Q: The target is a peptidase S24/S26A/S26B/S26C domain-containing protein from Bacteroidaceae: MKTNLLAFKVTGDSMDDGTRSSFEPGDKLIVQPFSIGDFRNSIGNDLNSFWVIEMKKGVLVRQIVEYANDTIKCHPLNSSEQYTDTFIEIENIVKMYRVMQLQRKPIRYGE

The starting binder is an antibody Fv: VH: QITLKESGPTLVKPTQTLTLTCTFSGFSLSSDEYGASWIRQPPGKALEWLASIQGEEIKAYNPSLKSRLTVTKDTSKNQVVLTMTNMDPVDTATYYCARATDFGFGYWGQGTLVTVSS VL: DIQMTQSPSSLSTSVGDRVTITCRASQDISNDVAWYQQKPGKAPKLLIYEASYLQSGVASRFSGSGSGTDFTFTISSLQPEDVATYFCQQYKDRTDTFGQGTKLEIK

The two are predicted to dock like this:
């Protein structure tokens, strides 16, 4: 399958749980764009996957942990009290991008 | 711990320009998730949204005040600045900044009372 | 410009009573409504987003409903600490409009 994968730079810490498999500010995510129609048709069979969610005002990175009644439950991995599960009705979403890969620069020792 | 703090003059003369700064702690304005908004409230009256800024340069203004308002963001200082021109006594209000998301205003500053008087 | 008409403007009732506050939008705003509580001298506190979803940490006696143009905010059993002014807010597009507020008092 030919897909147009894109790179997304993580700008916030909502998905940073302190583990190496979580997403930190500055990380690059390789993402696959989904139309809203394709997202509706697939998300019910792809729960607990990670997404970049383009909204009217901002861009979120979340784990989608529930889907019912055209509404997704979005989970931030960061346990800070400023981050809580939120519900988003799919009609309020501009664009969805499935996270396929995390790319992180290796540590350089010395200069 | 997330905090927002408004700073600027508390007394302004009619026709002068008001400049208010909101300083954010506990999160970064470089994040694509969060924006900032300015809301005012005249004493004993309703809340009135003034302006929002989100992402790199996405701005919105209250249409009835748009010609008088400018909002800017300085990510390096974690600050948002509101400028409001041609102040009038009817603009006397408490001015709030708030963290803006697609889910409403979850975090607010304490507010600063700005009095417009001769 | 989207207007939000909130009613009643004030309400006095007893502890334990069910409280209902309404907002009407001048045009269809889907479910893009939030509800806030404001106590004297304090900034507003977000209670409800997207018309019906409870903000984290908010007591379950608060609820919201509605879609389109007509929205309702409910306190199922009024508590003394719920004395405040309540505001609805629309955020359908990139603009925001608040209702005029409802001052809630205990008899």
């Amino acid at each position: 399958m030919k897909t147009n994968l894109l790179a997304f730079k993580v700008t916030g810490d909502s998905m940073d749980d302190g583990t190496r498999s979580s997403f930190e500010p500055g990380d690059k995510l390789i993402v696959q764009p989904f139309s809203i129609g394709d997202f509706r048709n697939s998300i019910g069979n792809d729960l607990n996957s990670f997404w970049v969610i383009e909204m009217k005002k901002g861009v979120l990175v979340r784990q989608i942990v529930e889907y019912a009644n055209d509404t997704i439950k979005c989970h931030p991995l960061n346990s800070s009290e400023q981050y809580t599960d939120t519900f988003i009705e799919i009609e309020n979403i501009v664009k969805m991008y499935r996270v396929m890969q995390l790319q992180r620069k290796p540590i350089r020792y010395g200069e | 711990q997330i905090t927002l703090k408004e700073s600027g003059p508390t007394l302004v003369k009619p026709t002068q320009t008001l400049t208010l700064t909101c300083t954010f702690s506990g999160f970064s304005l470089s994040s694509d998730e969060y924006g900032a908004s300015w809301i005012r409230q005249p004493p004993g009256k309703a809340l009135e949204w003034l302006a929002s800024i989100q992402g790199e340069e996405i701005k919105a203004y209250n249409p009835s005040l748009k010609s008088r308002l400018t909002v800017t963001k300085d990510t390096s200082k974690n600050q948002v600045v509101l400028t409001m021109t041609n102040m009038d006594p009817v603009d006397t209000a408490t001015y709030y900044c708030a963290r803006a998301t697609d889910f409403g205003f979850g975090y607010w500053g304490q507010g600063t009372l700005v009095t417009v008087s001769s | 410009d989207i207007q939000m008409t909130q009613s009643p403007s004030s309400l006095s009732t007893s502890v334990g009573d069910r409280v209902t506050i309404t907002c009407r939008a001048s045009q269809d705003i889907s479910n893009d409504v939030a509800w806030y509580q404001q106590k004297p001298g304090k900034a507003p506190k977000l209670l409800i987003y997207e018309a019906s979803y409870l903000q984290s940490g908010v007591a379950s006696r608060f609820s919201g409903s509605g879609s389109g143009t007509d929205f309702t905010f409910t306190i199922s059993s009024l508590q003394p600490e719920d004395v405040a002014t309540y505001f609805c807010q629309q955020y359908k597009d990139r603009t925001d409009t608040f209702g005029q507020g409802t001052k809630l008092e205990i008899k």

How does it sit?

A: All structures and binding outcomes here are computed predictions, not measurements. Numbering is sequential along each chain; binder residues are marked heavy or light, and unmarked residues are the target's.

Heavy D102 hydrogen-bonds to the backbone of the K56, K57 and G58 loop, heavy E33 forms a salt bridge with R62, and several heavy residues surround Q82. The light chain meets K56 and K57 too, along with the stretch from T84 to N92.

Q: What does light S30Y do?

A: The serine hydrogen-bonds to E91. The mutation is favored by the calculation, so this candidate becomes the incumbent, the design that subsequent mutations build on. Tyrosine hydrogen-bonds to E89 and lies against E91 and N92, probably helping by covering more surface while still offering a hydroxyl.

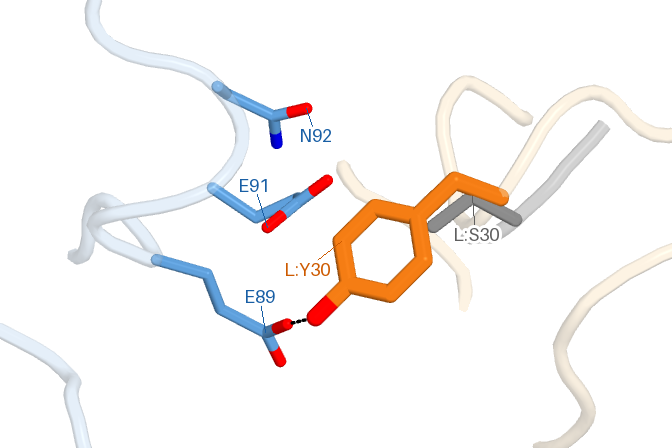
Light S30Y near E89, E91 and N92, with the old side chain gray, the new one orange and target residues blue. The close-ups each come from a single predicted structure, whose polar contacts are dashed; the text goes by what most predictions agree on, which may be fewer bonds.

Q: And heavy D102L with light D32S?

A: Heavy D102 holds the loop backbone, and light D32 pairs with K56. The combination is computed to be unfavorable. Leucine rests against M55, K57, G58 and L60, while serine only grazes N92. New polar contacts elsewhere apparently fail to repay the lost hydrogen bonds and salt bridge.

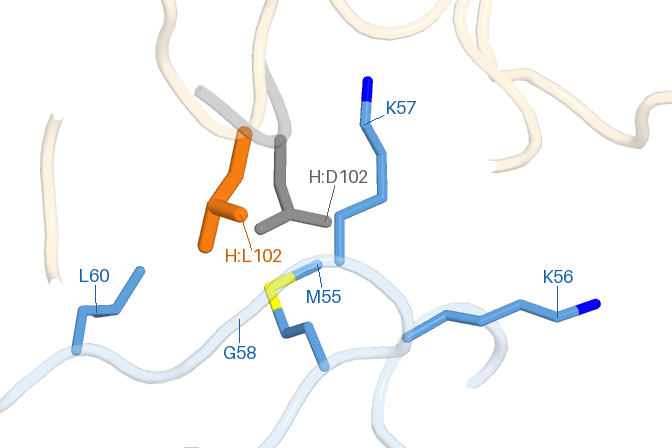
Heavy D102L beside M55, K56, K57, G58 and L60.

Q: What about heavy E33D with light Y53K?

A: The glutamate touches L60 and pairs with R62; the tyrosine covers F87 and hydrogen-bonds to T71 and E89. The calculation strongly disfavors this candidate and yields no reliable pose. A shorter acid may fall short of R62, and lysine lacks the flat ring, so either could be responsible.

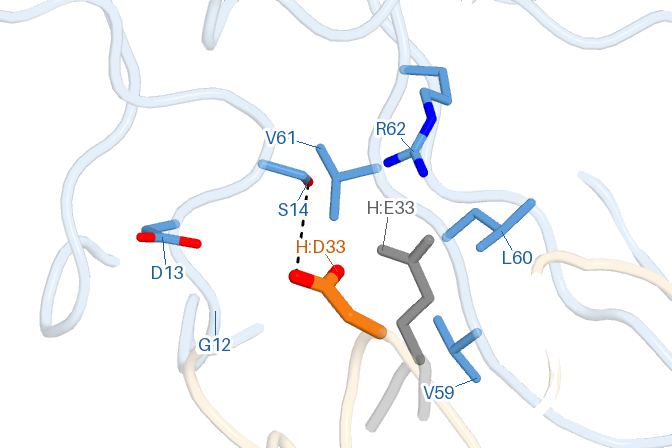
Heavy E33D near S14, L60 and R62.

Q: How do light Y49H and light S56T fare?

A: The framework tyrosine rests on T86 and hydrogen-bonds to the F87 backbone; the serine touches T84. Together the mutations are computed to be highly unfavorable. Histidine makes no lasting contact, perhaps for lack of reach, and threonine hardly meets T84. Neighboring hydrogen bonds to N92 and T71 also disappear.

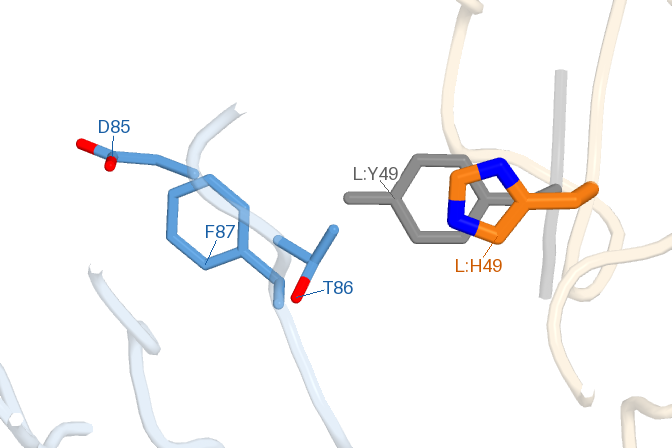
Light Y49H beside D85, T86 and F87.

Q: What of heavy Y34I, light S56M and light D93A?

A: The tyrosine lies against Y83, the serine meets T84, and the aspartate brushes K56 and K57. This candidate is strongly disfavored by the calculation. Its placement is too uncertain for contacts to explain why.

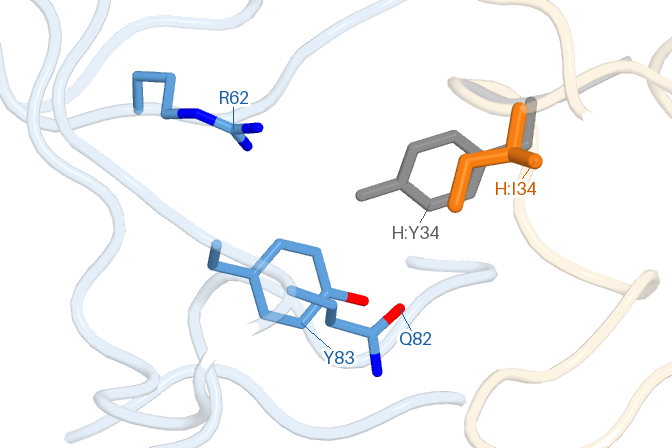
Heavy Y34I near R62, Q82 and Y83.

Q: And heavy D102Q with light R94Q?

A: The aspartate bonds to the backbone from K56 to G58, and the arginine to that of K56. The pair is computed to be unfavorable. Light Q94 preserves its bond, but heavy Q102, though still touching M55, bonds only to K57. A longer, neutral amide probably suits this loop less well than a compact carboxylate.

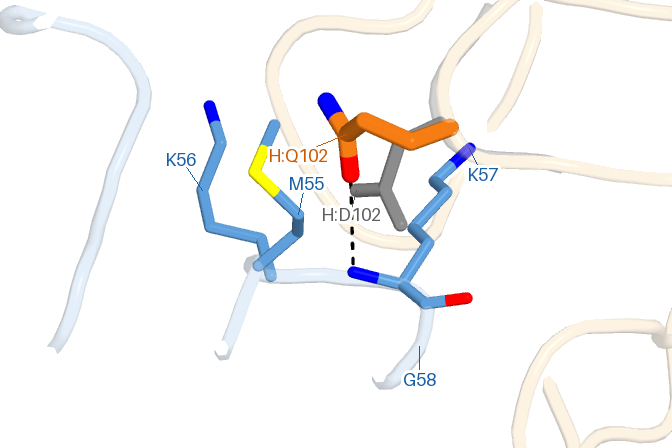
Heavy D102Q beside M55, K56, K57 and G58.

Q: What happens with light Y53K and light R94N?

A: The tyrosine spans T71, F87 and E89, and the arginine bonds to the K56 backbone. The calculation disfavors this candidate by a wide margin, leaving no trustworthy pose. Light Y53K is again a suspect, though it is not isolated.

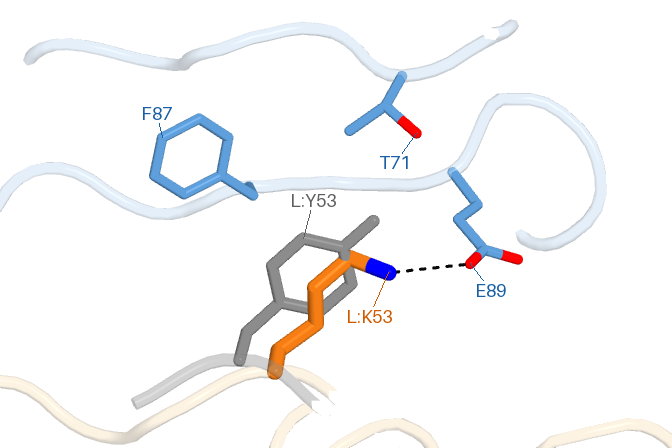
Light Y53K near T71, F87 and E89.

Q: And heavy Y107N alone?

A: This CDR-H3 tyrosine leans on Q82. Its replacement is computed to be very unfavorable, and the binder cannot be placed with confidence. The ring may brace Q82 or support its own loop in a way that small asparagine cannot.

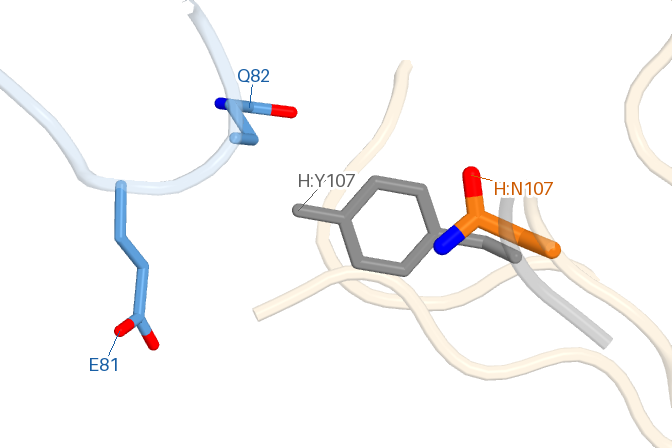
Heavy Y107N beside E81 and Q82.

Q: How about heavy Q54W with heavy E56N?

A: In CDR-H2, the glutamine touches K57 and bonds to its backbone, while the glutamate has no stable target contact. The calculation favors this candidate, making it the incumbent. Tryptophan lies against K57 and G58, and asparagine stays unengaged. Light Y91, light D93 and light R94 gain contacts with K57, although heavy Y34 leaves Y83. A broad ring settling the target loop is the likelier cause, but the mutations are not separated.

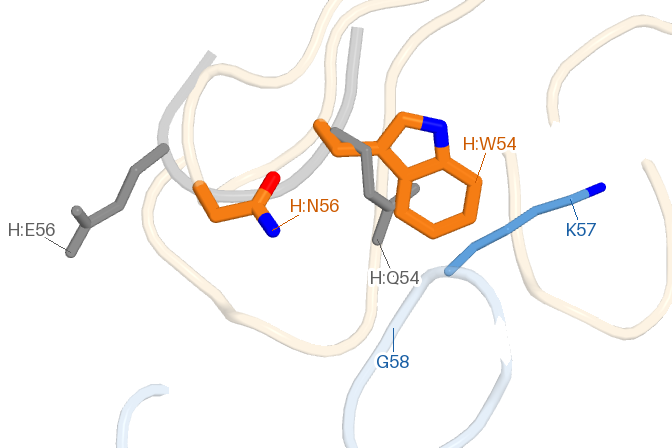
Heavy Q54W and heavy E56N with K57 and G58.

Q: What do heavy D102E and light S56I do?

A: The aspartate grips the loop backbone, and the serine sits against T84. This pair is strongly disfavored by the calculation. Glutamate bonds to K57 and G58 but not K56, isoleucine still meets T84, and heavy D32 loses its hydrogen bond to T11. Charge alone may not suffice at heavy 102, though the bulkier isoleucine could also cost something.

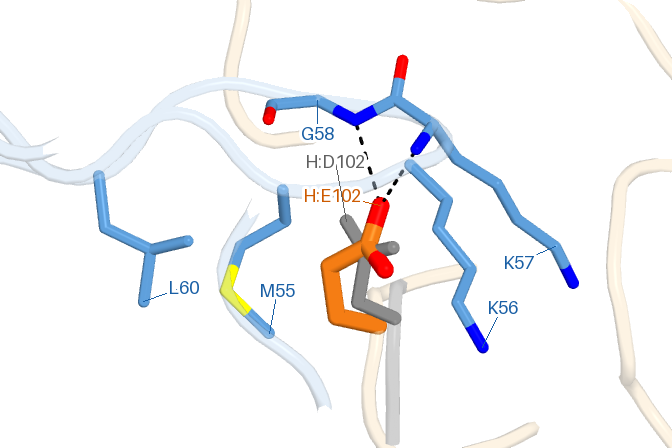
Heavy D102E near M55, K56, K57 and G58.

Q: And heavy E33N, light Y30N and light Y53I?

A: Heavy E33 pairs with R62, light Y30 covers E89, E91 and N92, and light Y53 spans T71, F87 and E89. The set is computed to be highly unfavorable, with no dependable pose. Giving up a salt bridge and both rings plausibly removes too much.

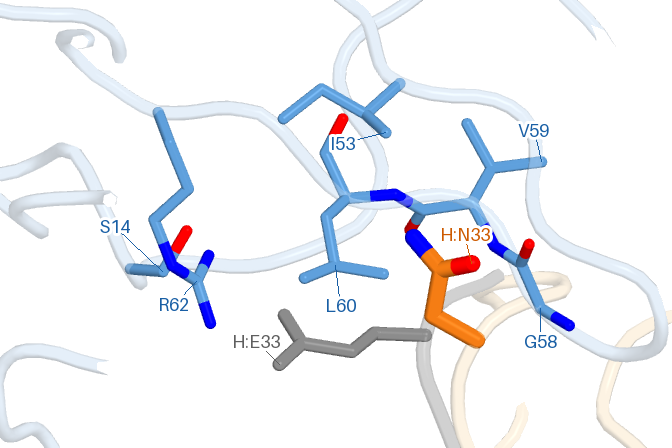
Heavy E33N near L60 and R62, with the variant laid onto the earlier design's pose.

Q: What about light N31K with light Y53K?

A: The asparagine hydrogen-bonds to E89 and N92, the tyrosine to T71 and E89. The calculation strongly disfavors the pair. Light K53 forms a salt bridge with E89 but gives up T71 and F87, while light K31 scarcely reaches E89. Some contacts with T11 and K57 also go. The lysines may compete for one acid at the expense of packing.

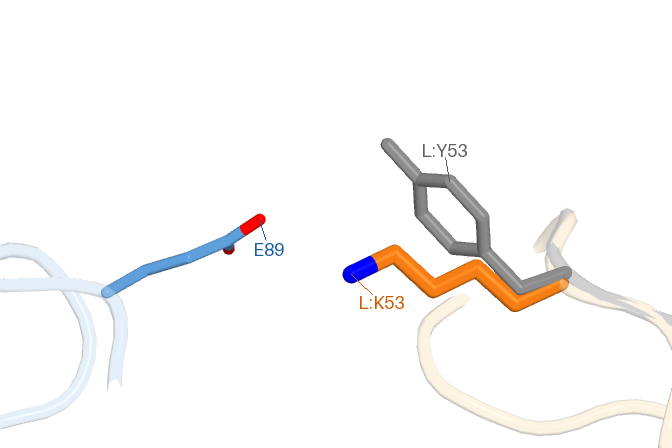
Light Y53K beside E89, with the old binder laid onto the new pose.

Q: How do heavy T101N, light N31K and light R94Y fare?

A: The threonine has no persistent target contact, the asparagine bonds to E89 and N92, and the arginine now rests on K57. Computed to be favorable, this candidate becomes the incumbent. Light K31 forms a salt bridge with E89, light Y94 lies on K57 and bonds to the K56 backbone, and heavy N101 remains unengaged. Elsewhere, heavy F103 trades L60 for T86 and heavy Y34 regains Y83. Lysine may suit E89 when light Y53 stays in place, but no single mutation can take the credit.

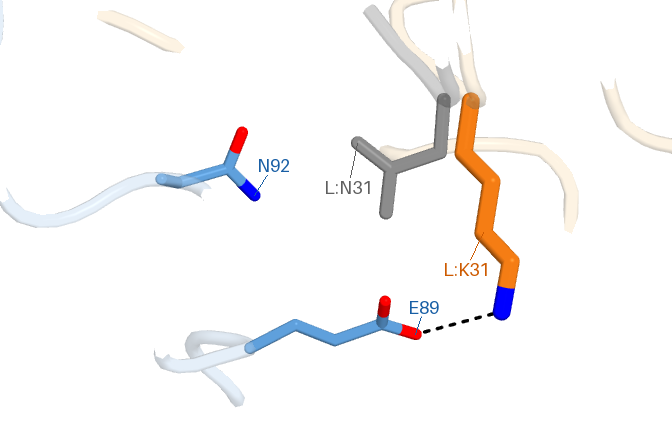
Light N31K near E89 and N92.

Q: And heavy F27L?

A: The phenylalanine only skims Q82 and Y83. The mutation is disfavored by the calculation. Leucine still brushes Q82, but heavy R99 loses its hydrogen bonds there and heavy Y34 leaves Y83. The ring probably helps position those residues.

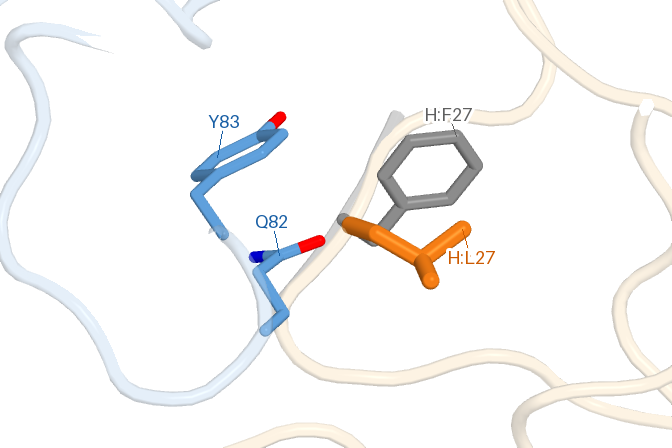
Heavy F27L beside Q82 and Y83.

Q: What of heavy E33I with light K92Q?

A: The glutamate meets L60 and R62, and the lysine bonds to K56 through its own backbone. This candidate is computed to be very unfavorable, and no convincing pose emerges. Since glutamine could keep a backbone bond, losing the charge opposite R62 seems the likelier cause.

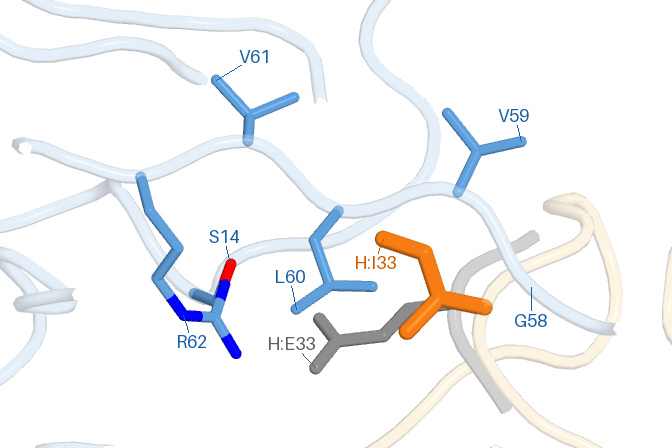
Heavy E33I near L60 and R62, with the variant laid onto the earlier design's pose.

Q: And heavy G26M with light Y53L?

A: The glycine's backbone bonds to Q82, while the tyrosine touches T71, F87 and E89. The pair is computed to be roughly neutral, so the incumbent stays. Methionine retains the backbone bond, and leucine keeps only F87. Nonpolar contact with F87 may be much of what light 53 needs, unless methionine offsets a loss.

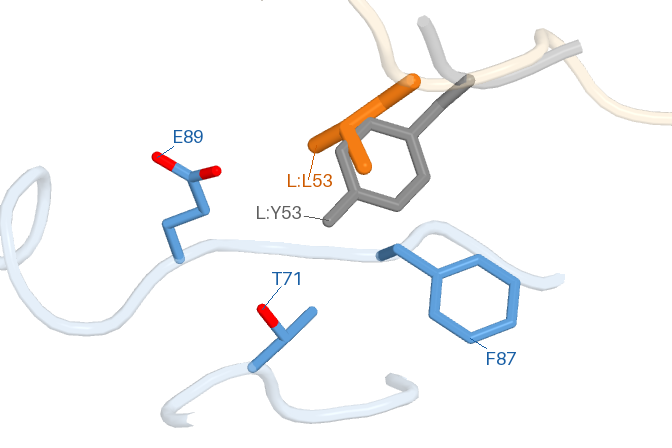
Light Y53L near T71, F87 and E89.

Q: Which design comes out best overall?

A: The incumbent carrying heavy Q54W, heavy E56N, heavy T101N, light S30Y, light N31K and light R94Y. The calculation strongly favors it over the start, and its interface is predicted with confidence.

Its sequence is: VH: QITLKESGPTLVKPTQTLTLTCTFSGFSLSSDEYGASWIRQPPGKALEWLASIWGNEIKAYNPSLKSRLTVTKDTSKNQVVLTMTNMDPVDTATYYCARANDFGFGYWGQGTLVTVSS VL: DIQMTQSPSSLSTSVGDRVTITCRASQDIYKDVAWYQQKPGKAPKLLIYEASYLQSGVASRFSGSGSGTDFTFTISSLQPEDVATYFCQQYKDYTDTFGQGTKLEIK

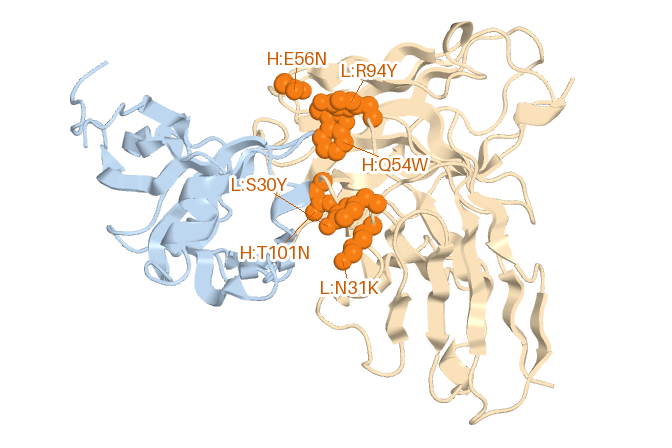
The whole final complex, target pale blue and binder pale orange, with side chains that differ from the start as orange spheres.

Q: What does this target want from a binder?

A: The predictions favor acids of the appropriate length: aspartate at heavy 102 for the K56 to G58 backbone, and glutamate at heavy 33 for R62. They favor aromatic rings at heavy 54 and light 94 against K57, and tyrosine at light 30 with lysine at light 31 around E89. Near F87 they prefer tyrosine at light 49 and tyrosine, or possibly leucine, at light 53. Around Q82, they favor keeping heavy Y107 and heavy F27.

They disfavor candidates that resize or neutralize those acids, put lysine at light 53, or enlarge light S56. Most of these preferences are inferred from combined mutations; only those at light 30, heavy 27 and heavy 107 rest on single changes.